The target is an ESX-1 secretion-associated protein from Mycobacteriaceae, or possibly one domain of it.

Target sequence: MIIKLTTGDMRNIASTGHSQADDFSNVYNQVANLADDLAMSGMQGMAGPALSAKAAELRQQVHQHSETAKEKFLAVSGFADRTDEAEHERQSRIFSIQSL

Its site is a largely nonpolar helical surface bordered by polar and charged side chains. The binder, an 80-residue miniprotein, meets it with helices 1 and 4.

Starting binder: SLRLLKALLKEIKAFRASGDPDRDPAEVVDRLAREYGSPEERRVVREAVEFARRHDPDASPAMVLRRAAIALAEFQVSQQ

Predicted structure:
Amino acid sequence: MIIKLTTGDMRNIASTGHSQADDFSNVYNQVANLADDLAMSGMQGMAGPALSAKAAELRQQVHQHSETAKEKFLAVSGFADRTDEAEHERQSRIFSIQSL
Amino acid sequence: SLRLLKALLKEIKAFRASGDPDRDPAEVVDRLAREYGSPEERRVVREAVEFARRHDPDASPAMVLRRAAIALAEFQVSQQ
Repeated sequence: MIIKLTTGDMRNIASTGHSQADDFSNVYNQVANLADDLAMSGMQGMAGPALSAKAAELRQQVHQHSETAKEKFLAVSGFADRTDEAEHERQSRIFSIQSL
Repeated sequence: SLRLLKALLKEIKAFRASGDPDRDPAEVVDRLAREYGSPEERRVVREAVEFARRHDPDASPAMVLRRAAIALAEFQVSQQ
């Protein structure tokens, strides 16, 4: 059984998805900051440049995934807007007929 | 899942604030990984702690936890 999604449901999904993308970015960027801090402390074993490279790679991947997710959720809210506008136009035409 | 990674970040802040050198980072990681981690994530963070302590025995508990968080983040991104 397929449950019909309202435009309100679509907007809630989009808003939640956008917040989750931001949370994802914030958490992984904090980890990238930890890697940079270790690189600057002169860590034994792994070279500081290797840790800095890991931080840069993590920031790049996090940015890519976050922007892709936000684009998808913007498309969902845009579809909800167009659906609501179409319904509003239909109702306006009905009111015009009834007021005659 | 972000739950284990968030828990590690919270513990790193707690270690820095308390300055408690007697807390065992291996015990912390095991507890958090059992509570929040998948079986594979538990292996990743446990191996990261063992590696850190073997190769830098003077590392502070906070530094060991930082390495575990970095290893977990790398693993999670690689599963992408």

All structures and changes in binding described here come from prediction, not experiment. Each design is built on the current lead, initially the starting binder, and compared with it.

I12V+Q76L appears detrimental to predicted binding. Binder I12 only grazes target L34, while Q76 hydrogen-bonds to target Y28, which a leucine side chain cannot do. Losing that bond may matter, but the design yields no reliable pose to interpret.

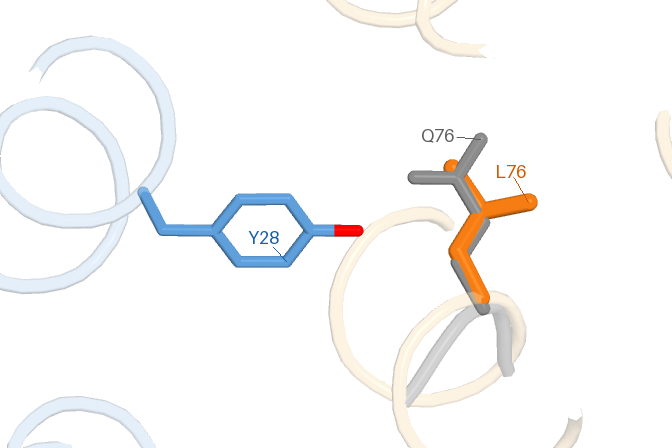
Q76L near target Y28, with the old side chain in gray, the new one in orange and target residues in blue. Here and below, any dashes link polar atoms that lie close in one sampled model; the text follows the consensus of the predictions, so the two can differ.

If R66M is introduced, the predicted verdict is improvement. In helix 4, arginine lies against target L34 and L38; methionine keeps both and adds A35 and L51. A flexible, uncharged chain probably suits this greasy patch better. The pose shifts, bringing binder R16 against target D37 and L38 and breaking the salt bridge from binder K6 to target D23. This design becomes the current lead.

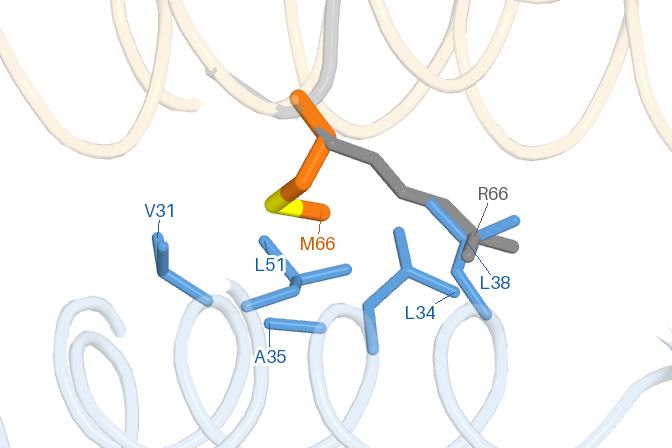
R66M among target V31, L34, A35, L38 and L51, with the old binder laid onto the new pose.

In the presence of M63E+I70L, modelled binding appears enhanced. Binder position 63 moves from target L51 to the loop residue M43, and position 70 trades target K54 for V31, A35 and L51. Leucine may fit this nonpolar surface well, though the two effects cannot be separated. Both substitutions carry forward.

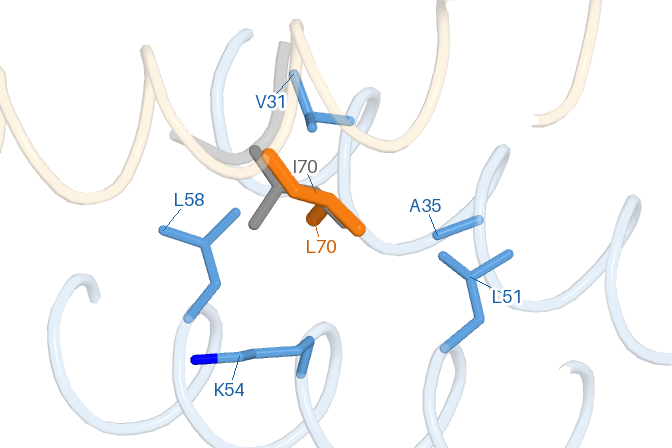
I70L with target V31, A35, L51, K54 and L58.

V64T appears inconsequential for predicted binding. Neither side chain makes lasting contact with the target, which probably explains why the added hydroxyl matters so little. The current lead keeps valine.

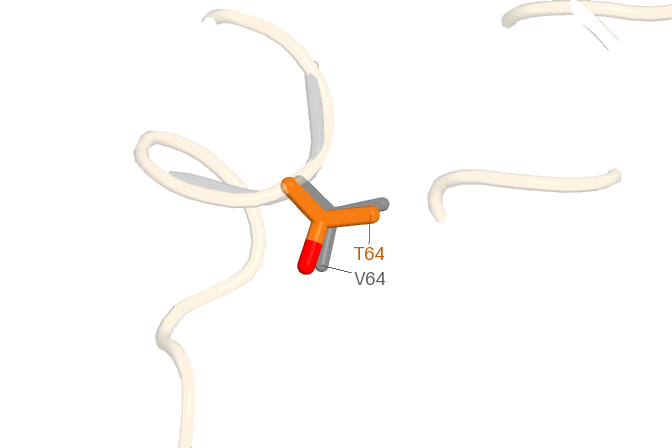
V64T, with no target residue close enough to draw.

With L2I, the predicted verdict is essentially no change. Near the start of helix 1, leucine touches target F24, V27 and Y28, whereas isoleucine reaches only V27. The aromatic contacts from this position seem dispensable, but the substitution is not adopted.

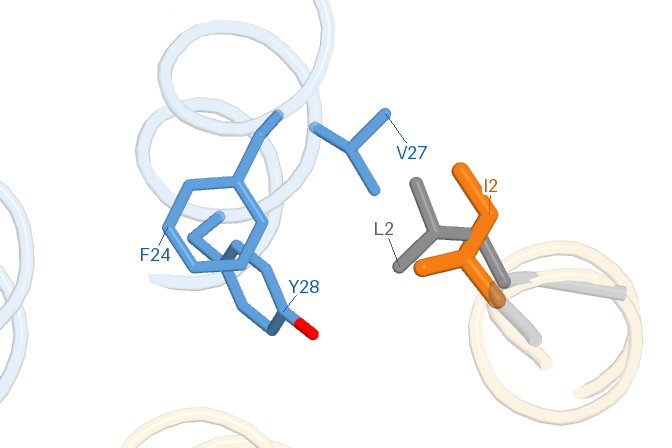
L2I beside target F24, V27 and Y28.

In the presence of M66Q, computed binding appears diminished. Glutamine retains methionine's contacts with target L34, A35, L38 and L51, and hydrogen-bonds to the backbone of V31. Neither that bond nor the restored salt bridge to target D23 makes up the loss, likely because burying an amide among hydrocarbons is costly. As with arginine, a polar group here fares worse than methionine.

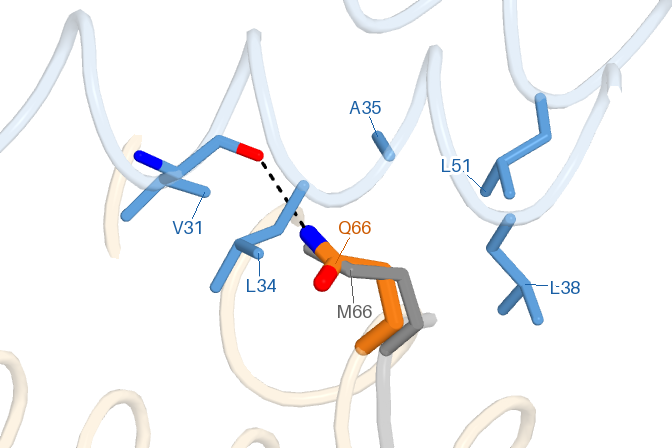
M66Q among target V31, L34, A35, L38 and L51.

E63D+R67K appears unfavorable for modelled binding, although both charges are conserved. The shorter acid still touches target M43. Binder R67 only brushes target M43, A47 and L51, while lysine settles against M46, and binder L2 loses target F24. These small changes do not clearly explain the result.

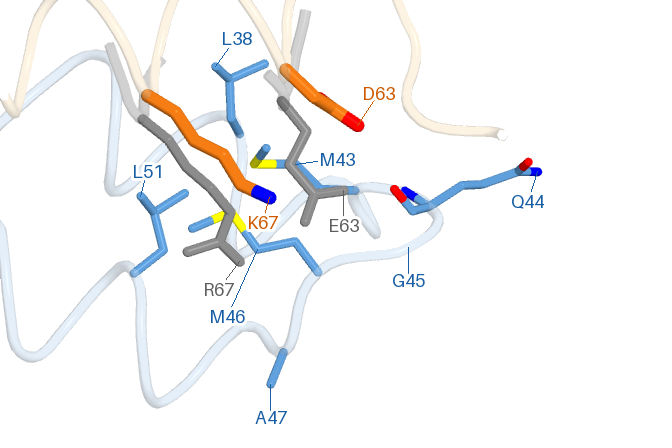
E63D+R67K near target L38, M43, M46, A47 and L51.

If R16E+L70I is introduced, the predicted verdict is impairment. Binder R16 rests on target D37 and L38, but glutamate scarcely reaches L38 and may be repelled by D37. Isoleucine at 70 again contacts target K54 in place of V31, A35 and L51. Either change could be responsible.

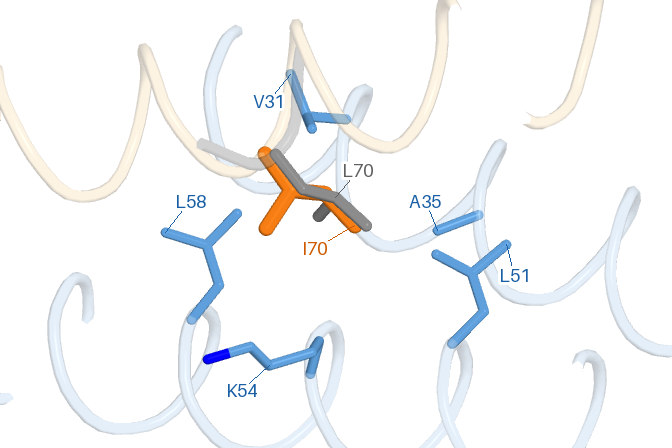
L70I with target V31, A35, L51, K54 and L58.

In the presence of R16K+L70V, predicted binding appears stronger. Lysine turns the contact with target D37 into a salt bridge and stays on L38. The smaller valine keeps target L51 and gains K54, giving up V31 and A35. Elsewhere, binder K6 pairs with target D23 again and binder K13 hydrogen-bonds to target Q30. Better polar pairing along helix 1 may explain the gain, though neither substitution is tested alone. This design becomes the current lead.

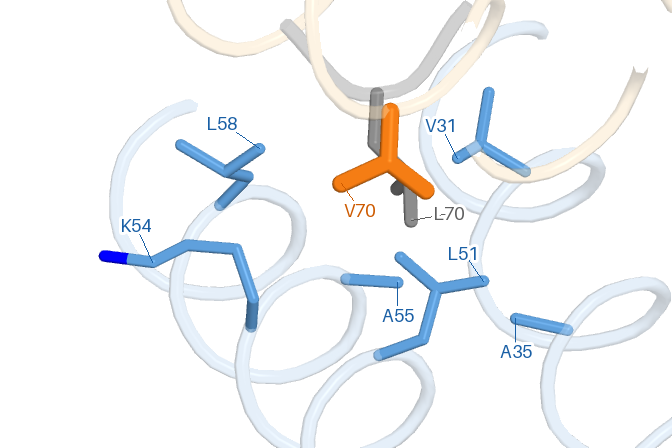
L70V with target V31, A35, L51, K54, A55 and L58.

K6R+L9W appears strongly detrimental to computed binding. Arginine preserves lysine's salt bridge to target D23 and its contact with V27. Binder L9 sits on target V31, and tryptophan spreads further to Q30 and L34. Its bulk may disturb the fit, since hydrogen bonds to target Q30 and Y28 disappear, along with the contact between binder V70 and target L51.

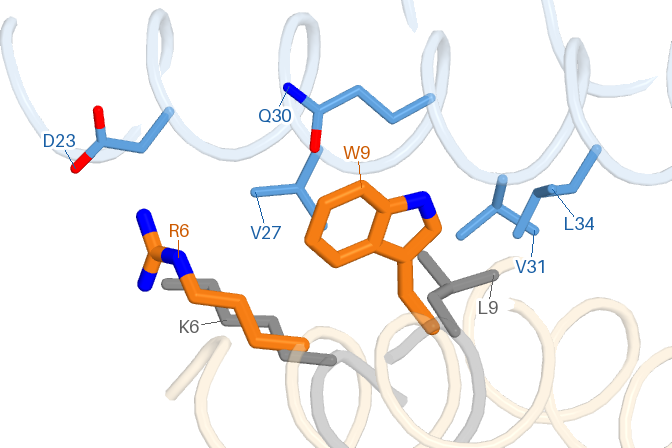
K6R+L9W against target D23, V27, Q30, V31 and L34.

If R67Q+V70Y is introduced, the predicted verdict is severe impairment. In the current lead, binder R67 and V70 both lean on target L51, with V70 also touching K54. Tyrosine may be too large for a spot that accepts aliphatic side chains, but no trustworthy pose emerges to check this.

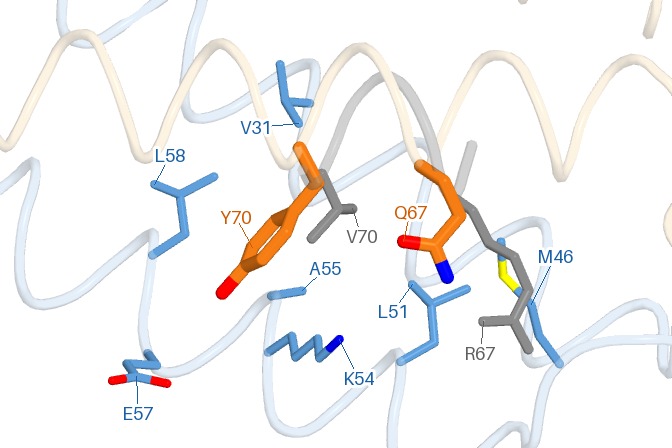
R67Q+V70Y near target V31, M46, L51, K54 and L58.

In the presence of K6R+L9H, modelled binding appears diminished. Arginine again holds target D23 and V27, while histidine adds Q30 to leucine's contact with V31. Binder K13 loses its bond to target Q30, and L2 and L5 lose some packing. With K6R common to both designs, the milder setback suggests histidine is tolerated better than tryptophan.

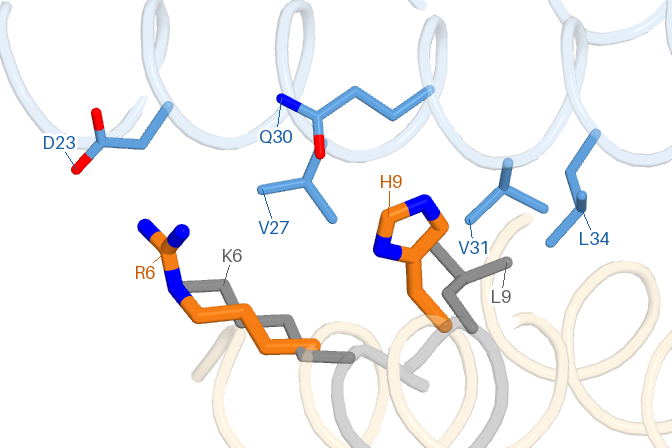
K6R+L9H against target D23, V27, Q30, V31 and L34.

L5D+V77I appears harmful to predicted binding. Binder L5 covers target V27, Y28 and V31; aspartate keeps only Y28, to which it hydrogen-bonds. Position 77 moves from target Y28 and L58 to F24, Q61 and H65. Putting a charge on a nonpolar patch is a plausible cause, but the rearrangement at 77 may contribute.

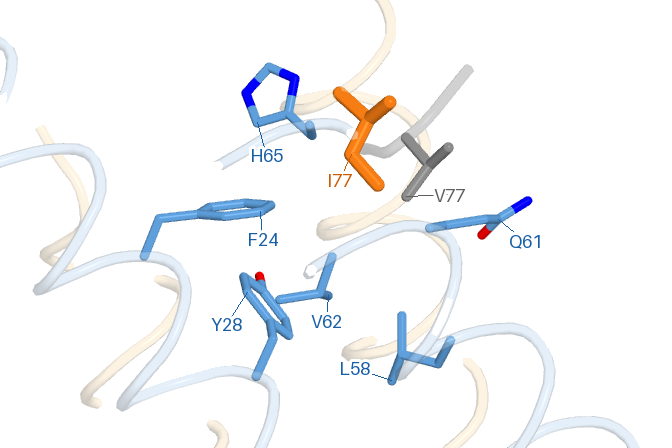
V77I with target F24, Y28, L58, Q61, V62 and H65.

With L9F+M66V, the predicted verdict is a large loss of binding. Binder L9 and M66 both touch target V31, and M66 extends to L34, A35, L38 and L51. Valine may be too short to span that patch, and phenylalanine may crowd it. No dependable pose is obtained, so both explanations are tentative.

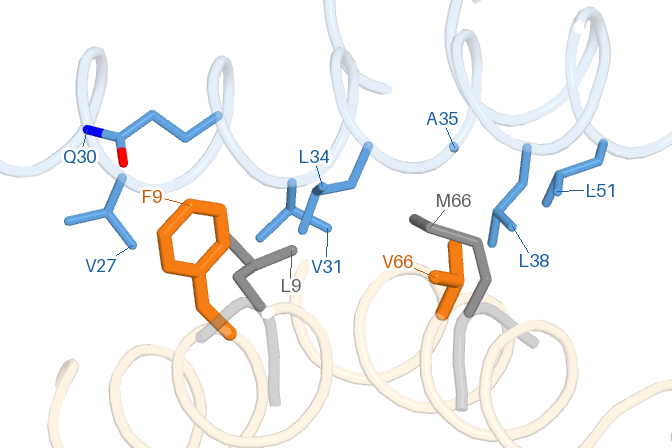
L9F+M66V near target V27, Q30, V31, L34, A35, L38 and L51.

In the presence of L9Q+A62V, computed binding appears greatly diminished. Glutamine stays on target V31 and hydrogen-bonds to Q30, while valine firms up alanine's faint contact with target L38. However, binder L5 loses target Y28 and V31, and L2 loses V27. The new contacts seem to come at the expense of nonpolar packing along helix 1.

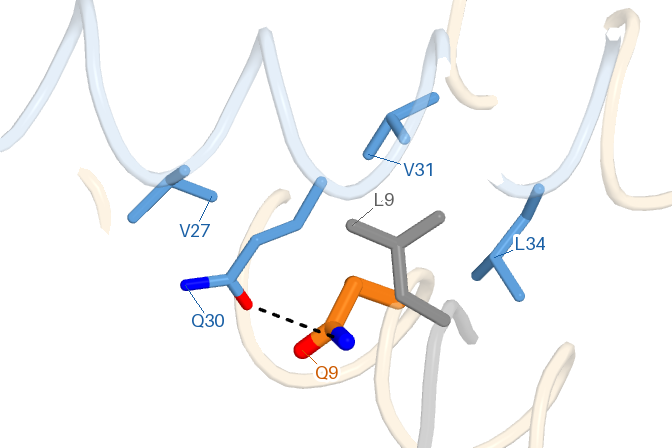
L9Q beside target V27, Q30, V31 and L34.

L5M+A73I appears highly detrimental to predicted binding. Methionine keeps target V27 and V31 but loses Y28. Binder A73 sits against target Y28 and hydrogen-bonds to it through the backbone; isoleucine loses that bond while adding V31 and L58. Binder M66, V70 and V77 each shed packing, suggesting that extra bulk props helix 4 away, although L5M may share the blame.

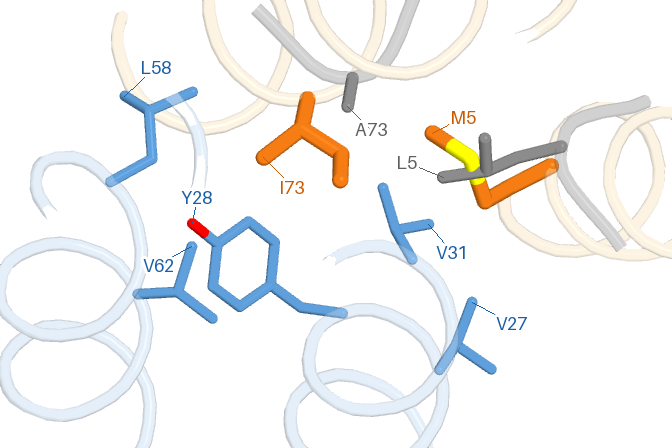
L5M+A73I among target V27, Y28, V31, L58 and V62.

The best design overall is the one produced by R16K+L70V. It differs from the start by R16K+M63E+R66M+I70V, has a confidently modelled interface and is predicted to bind far better.

Final binder: SLRLLKALLKEIKAFKASGDPDRDPAEVVDRLAREYGSPEERRVVREAVEFARRHDPDASPAEVLMRAAVALAEFQVSQQ

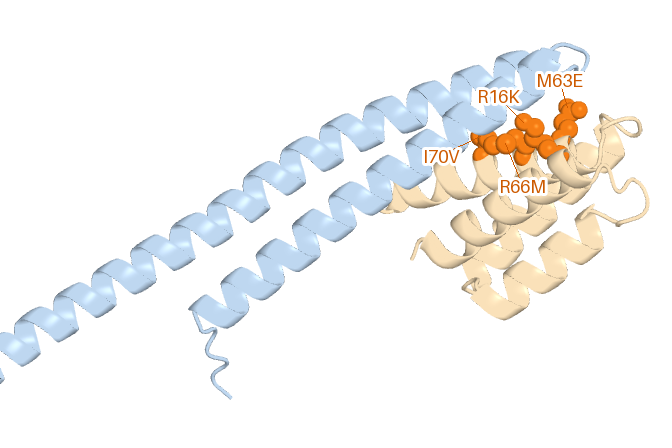
The final complex, with the target in pale blue, the binder in pale orange and side chains that differ from the start as orange spheres.

For this target, the predictions favor nonpolar packing framed by complementary charges. The clearest preference is methionine at binder position 66, spanning target V31, L34, A35, L38 and L51. The best design also has leucines at 5 and 9 over the target's V27, Y28 and V31 patch, alanine at 73 against Y28, and valines at 70 and 77 against L51 and L58, respectively. At the rim, binder K6, K16 and E74 pair with target D23, D37 and K54, and binder E63 touches target M43. Positions 2 and 64 tolerate the conservative changes tried.

The predictions argue against polar side chains at 66. Less certainly, because these changes come in pairs, they discourage acids at 5 or 16, aromatic or polar replacements for L9, and extra bulk such as tyrosine at 70 or isoleucine at 73. An added hydrogen bond does not appear to compensate for disturbed nonpolar packing.